Designing a minibinder against a Haladaptatus DUF7344 protein

Our target was a DUF7344 domain-containing protein from Haladaptatus. Its binding site was mostly helical, with a hydrophobic patch surrounded by polar and charged side chains.

The target sequence was: MNDSEKRLDNIETVRNHPEEAYEPTLSSETIARVLKNQRRETICRVLANGSNVTTLDELVDTLVELEANATEAEIEPDRESLSIQLHHVHLPLLEDIGLIAYENRCGTVRYWGHSKIEKHLD

We began with this 70-residue minibinder: MRFTDRELDEFAIDLMTAFPEGEAEPLFRGRAGRDWILRQARRDPVSFRAFMDQVREQVEARRRARRAAQ

Folding the sequences together gives this model.
């Protein structure tokens, strides 16, 4: 048990007892399915290369910029539409597989990481 | 706010139409897809209703564009 959770740094600096029995087990099939979507793959890359905590708004800003560059600006990403899609579809899917925690009221995204998923990224 | 089974089934089709990158995506098909959609809807029902309307409008606009190109 983590009775000393009040000292949060202890968890990161010592070998904890993660409760892996309650963590979703990811099959290679599930990982492949989640990452087939270009937007979800891009979100995963952004999260893996950034800080462990970010926001929906920051992710959306990054995706708008990346998609505008990739499509030569003829297909202009609608920021509001992308934000809504992340909020209701992409971030909940990533949360379901255990990659992130999404606090939908404040828009906070915490990236947990997952070695199997990061292995599938380039 | 309440979502009928019919609304959820129609929305699942709209989602797969609007997000075609996974036409074999089982997340949005059948009972499992409906259950997943309902879980998302219950997290933020007012915003989710607006999302359903926006996705439906995207699908209709896409259909209009296809017919105009014929």

Every structure and outcome here was predicted by a model, and none was measured.

On the target, I84, V89, P92 and L93 formed the patch, with H87 and H88 alongside. R33 and R40 offered positive charge, and E80, E95 and D96 negative charge. Each design was made from the best one so far, which I'll call the parent.

Let's start with F19T+S47R. Its predicted binding strength seemed far lower than the parent's. In the parent, loop residue F19 rested against the target's Q85 and H90, while S47 in helix 4 hydrogen-bonded to the target's H88. The variant could not be placed reliably, so we can only infer that threonine covered too little surface or arginine crowded the histidine.

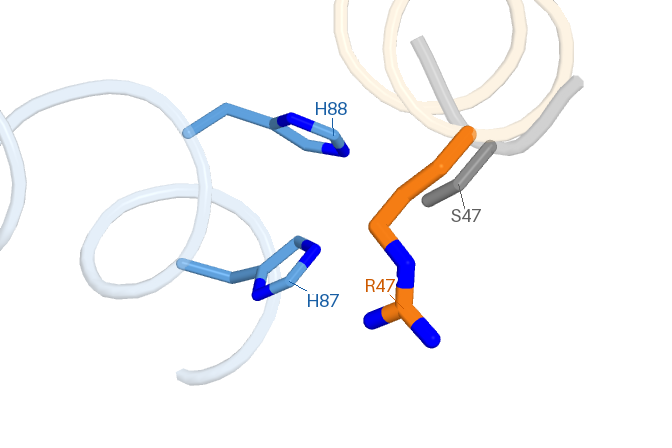
S47R is overlaid on the parent's pose near target H87 and H88, with the old side chain gray, the new one orange and target residues blue. In every panel, a dashed line is a polar contact in that particular model; the text counts only contacts that most of the models share.

Modeling suggested that L27S+F48Y greatly loosened binding relative to the parent. L27 in helix 2 had touched the target's L93, and F48 in helix 4 its H88. No dependable pose emerged. Serine may have given up a hydrophobic contact, or tyrosine's hydroxyl may have lacked room.

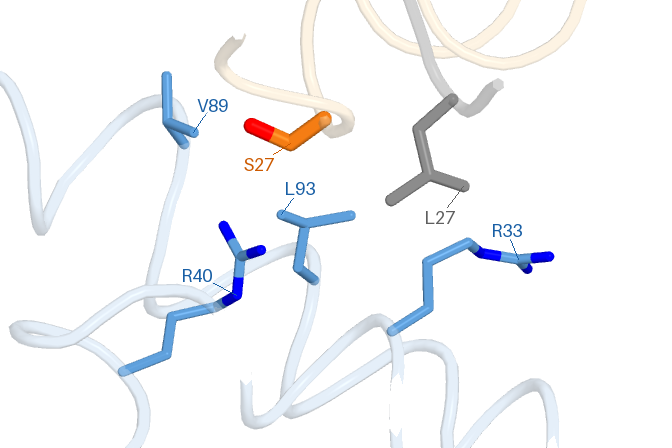
L27S is overlaid on the parent's pose with target R33, R40, V89 and L93.

E21G+W36M was compared with the parent, and its computed binding was judged far worse. Loop residue E21 had met the target's N37. W36 in helix 3 had covered the target's V89, P92 and L93 and hydrogen-bonded to its D96. The new pose was uncertain, but flexible methionine may have been a poor substitute for a broad ring.

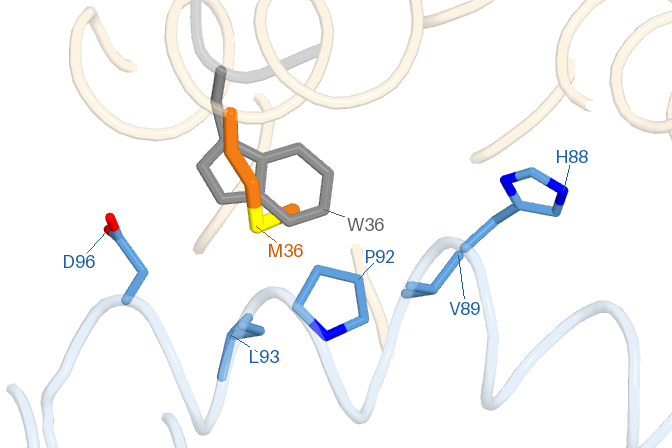
W36M appears with target H88, V89, P92, L93 and D96.

For P26D+F28V+R43D+Q54K, the prediction was a probable large impairment. In helix 2, P26 had leaned on the target's R33 and F28 on its V89. R43 in helix 3 had paired with the target's E95, and Q54 in helix 4 had grazed its I84. Aspartate facing that glutamate could have been repelled, though four changes and no trustworthy pose left the cause open.

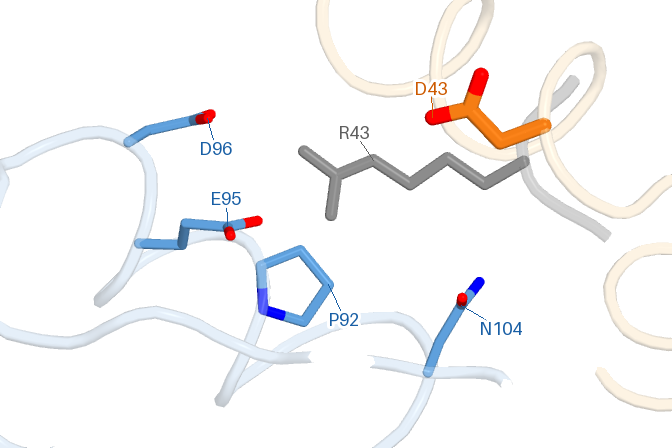
R43D is overlaid on the parent's pose with target P92, E95, D96 and N104.

Next, P26A+R39E sharply lowered predicted binding, leaving no convincing pose. Besides replacing the proline next to the target's R33, it reversed a charge in helix 3, where R39 had formed a salt bridge with the target's D96. An attraction plausibly became a repulsion.

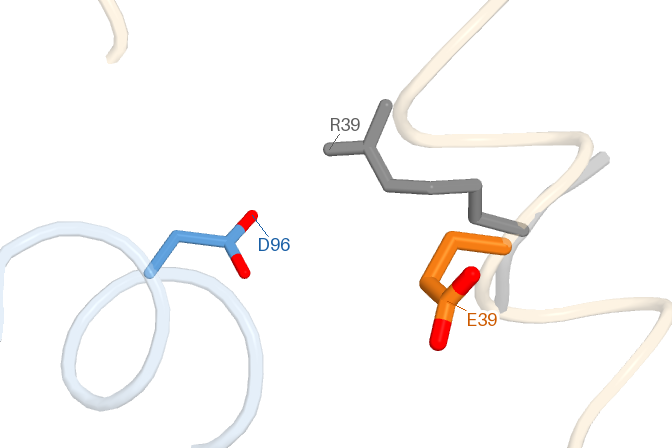
R39E is overlaid on the parent's pose beside target D96.

Computed binding strength for E21D+F48L+F51Y seemed far below the parent's. It shortened the acid near the target's N37 and altered two rings in helix 4: F48, against the target's H88, and F51, across its I84, Q85, H88 and V89. Disturbed packing around that histidine was a reasonable guess, with no reliable pose to check it against.

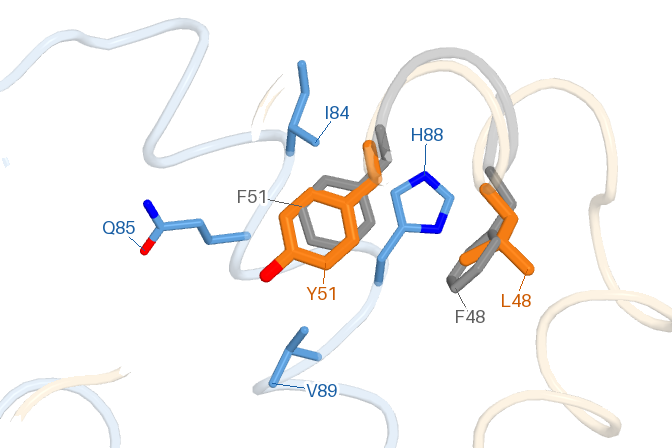
F51Y+F48L is overlaid on the parent's pose with target I84, Q85, H88 and V89.

The modeled complex suggested that A24D+W36F+A50R+D53R tightened binding, and it became the parent. F36 lost tryptophan's hydrogen bond to the target's D96 but still covered its V89, P92 and L93, so a smaller ring apparently sufficed. In helix 4, R50 reached the target's E80 to form a salt bridge, where alanine had made no lasting contact. Binder positions 24 and 53 had no steady partner before or after. The new bridge may have helped, but it was not tested alone.

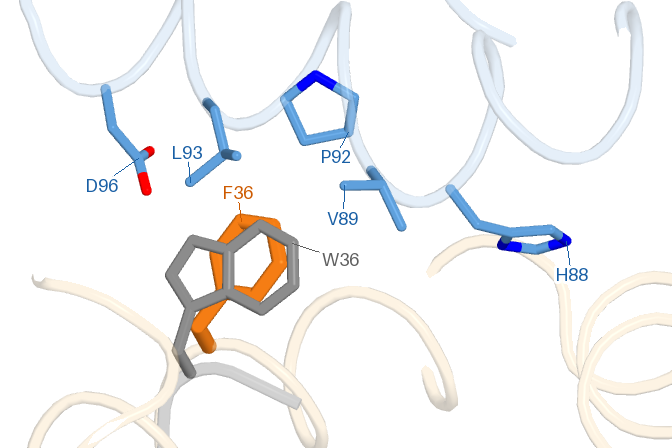
W36F appears with target H88, V89, P92, L93 and D96.

Against this parent, the predicted binding of F19Q+R43L+D44R was judged far worse. F19 had contacted the target's Q85 and V89, and R43 its E95, N104 and Y102 backbone. Loop residue D44 had hydrogen-bonded to the target's H87. The pose was unresolved, but leucine cannot make arginine's polar contacts, and arginine is a poor stand-in for a short hydrogen-bond acceptor, so either could have hurt.

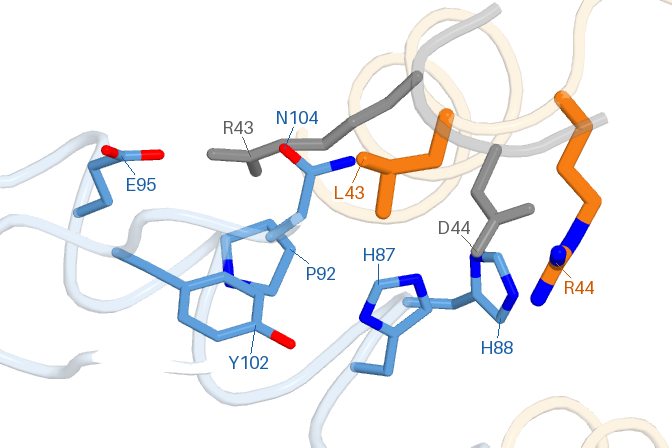
R43L+D44R is overlaid on the parent's pose with target H87, H88, P92, E95, Y102 and N104.

For E21D+P26G, the model indicated a probable improvement, and both changes were carried forward. E21 had by now no steady contact, and D21 only brushed the target's N37 and Q38. Where proline had rested on the target's R33, G26 made a backbone hydrogen bond to it. Nearby, the binder's D24 gained a salt bridge to that same arginine, and F28 reached the target's L93. Perhaps glycine let helix 2 settle differently.

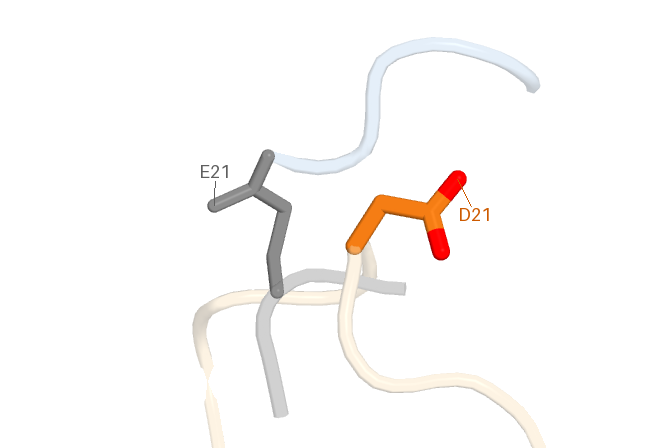
E21D appears with no target residue near enough to draw.

Then D5E+D24T lowered predicted binding. Position 5 in helix 1 stayed out of contact. T24 gave up aspartate's salt bridge to the target's R33 and merely grazed its R40. The binder's F28 also came away from the target's V89 and L93, although F19 and R43 gained contacts elsewhere. The acid may have been anchoring helix 2.

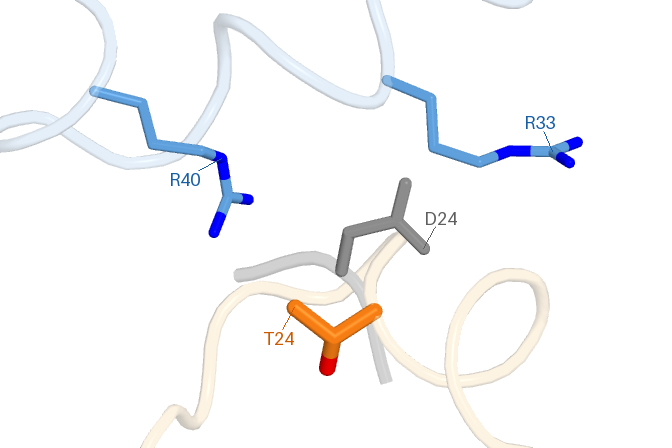
D24T appears with target R33 and R40.

Predicted binding strength for D5E+Q40E+V59A seemed higher than the parent's, so it took over that role. In helix 3, Q40 had lain against the target's P92, whereas E40 touched and hydrogen-bonded to its H88, a natural partner for a carboxylate. Binder positions 5 and 59 stayed off the interface. Meanwhile, D24 switched from the target's R33 to its N37 and R40, and F28 lost the target's L93. The histidine bond was a plausible contributor, though not isolated.

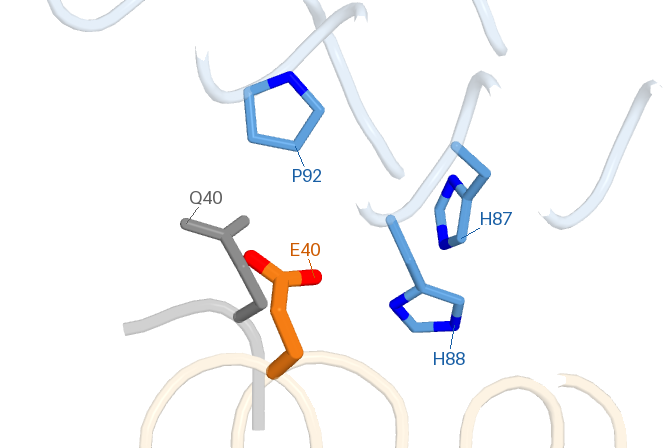
Q40E appears with target H87, H88 and P92.

Modeling suggested that D21Q+D44N+F51I greatly loosened binding, with no credible pose. D21 had lacked a steady partner, but D44 had bonded to the target's H87, and F51 had spanned its I84, H88 and V89. Neutralizing the acid or trading the ring for a branched side chain may have weakened that hold.

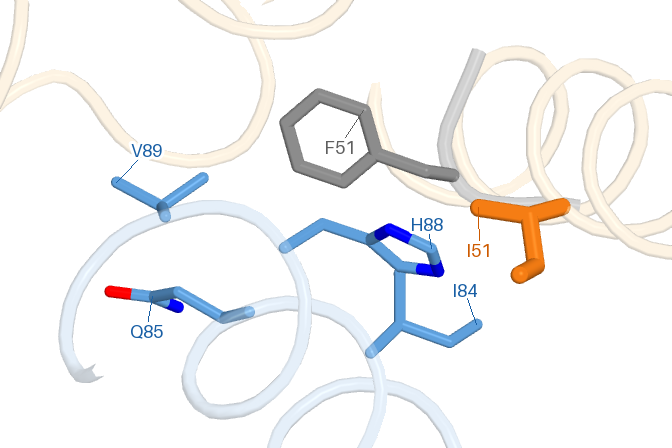
F51I appears with target I84, Q85, H88 and V89.

R43M+D44L+S47E+Q58M was weighed against the parent, and its computed binding was judged far worse. Q58 in helix 4 had been out of contact. R43, however, had hydrogen-bonded to the target's N104 and H87 backbone, D44 to its H87, and S47 to its H88. The variant found no settled placement, perhaps because this polar network was dismantled.

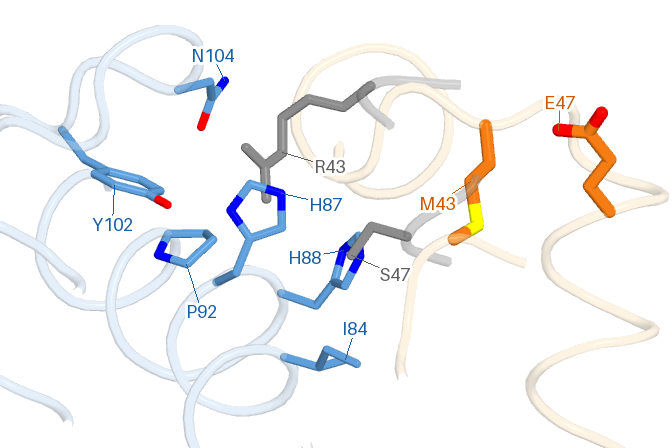
R43M+S47E is overlaid on the parent's pose with target I84, H87, H88, P92, Y102 and N104.

For F19D+E23R+D44S+R50H, the prediction was a probable severe impairment. Position 19 left the target's Q85 and hydrogen-bonded to its N37. Position 23 in helix 2 also moved to that asparagine, having skimmed the target's R33 and K36. S44 kept the bond to the target's H87, while H50 retained the target's I84 but lost its E80. Histidine was probably too short and too weakly charged for that bridge, though the other changes could also have mattered.

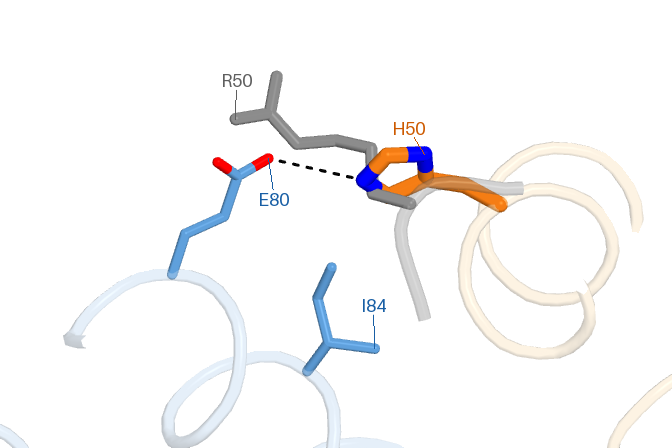
R50H appears with target E80 and I84.

In the model, G26A+I37V+R50A lowered binding. A26 just brushed the target's R33, with which glycine no longer had steady contact, and binder position 37 in helix 3 stayed off the interface. A50 lost the bridge to the target's E80 and scarcely reached its I84, again suggesting that arginine supplied useful charge and length.

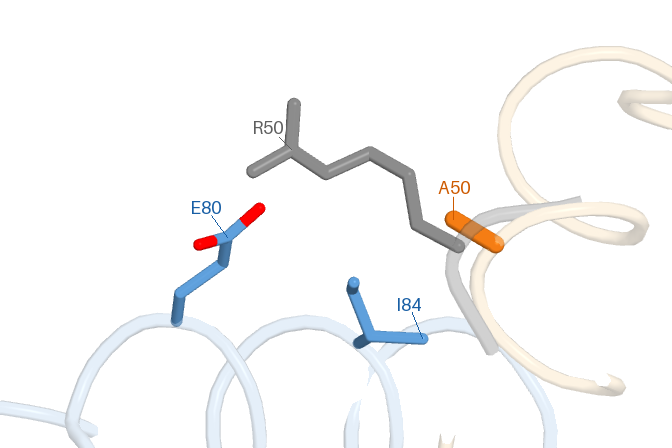
R50A appears with target E80 and I84.

Predicted binding strength for F19N+E23R+S47Q seemed far lower than the parent's. N19 left the target's Q85 and grazed its N37, while R23 remained marginal, near the target's K36. Q47 hydrogen-bonded to both target H87 and H88, where serine had bonded only to H88, but the binder's R43 and D44 lost their bonds to H87. The longer glutamine may have displaced them, and new contacts from the binder's L15, G26 and F28 apparently did not compensate.

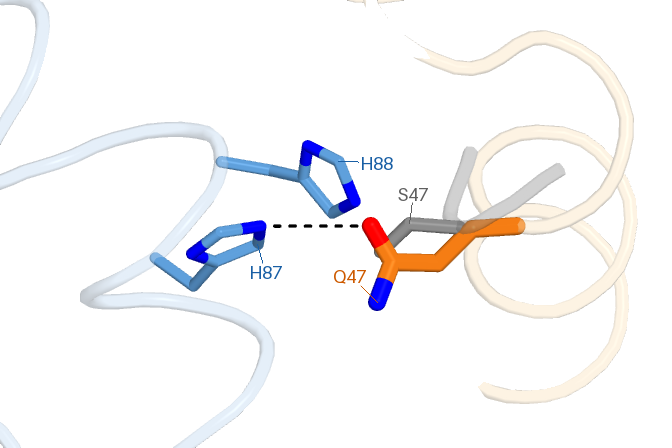
S47Q appears with target H87 and H88, with the parent overlaid on the new pose.

The best design overall therefore carried D5E+E21D+A24D+P26G+W36F+Q40E+A50R+D53R+V59A. It had a confidently modeled interface and was predicted to bind far better than the start.

Its sequence was: MRFTERELDEFAIDLMTAFPDGEDEGLFRGRAGRDFILREARRDPVSFRRFMRQVREQAEARRRARRAAQ

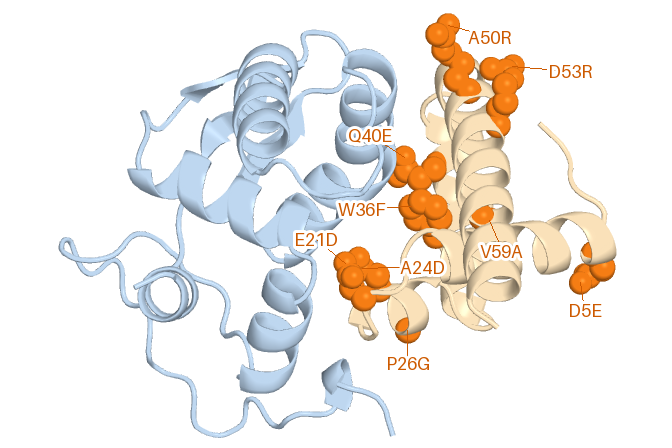
The final complex shows the target in pale blue and the binder in pale orange, with side chains that differ from the start as orange spheres.

So what did this target want? The predictions favored a hydrophobic center, with the binder's F36, F48 and F51 around the target's H88, L27 and F28 on its L93 and V89, and F19 on its Q85. They favored compact hydrogen-bonding partners for the target's histidines, supplied by E40, D44 and S47, with R43 reaching the target's H87 backbone and N104. At the edges they favored complementary charges: D24 for the target's R33 or R40, R39 for its D96, and R50 for its E80.

The predictions argued against removing the aromatic rings, reversing or dropping those charges, and putting long side chains at binder positions 44 and 47. Because the changes always came in groups, each of these preferences remains an inference.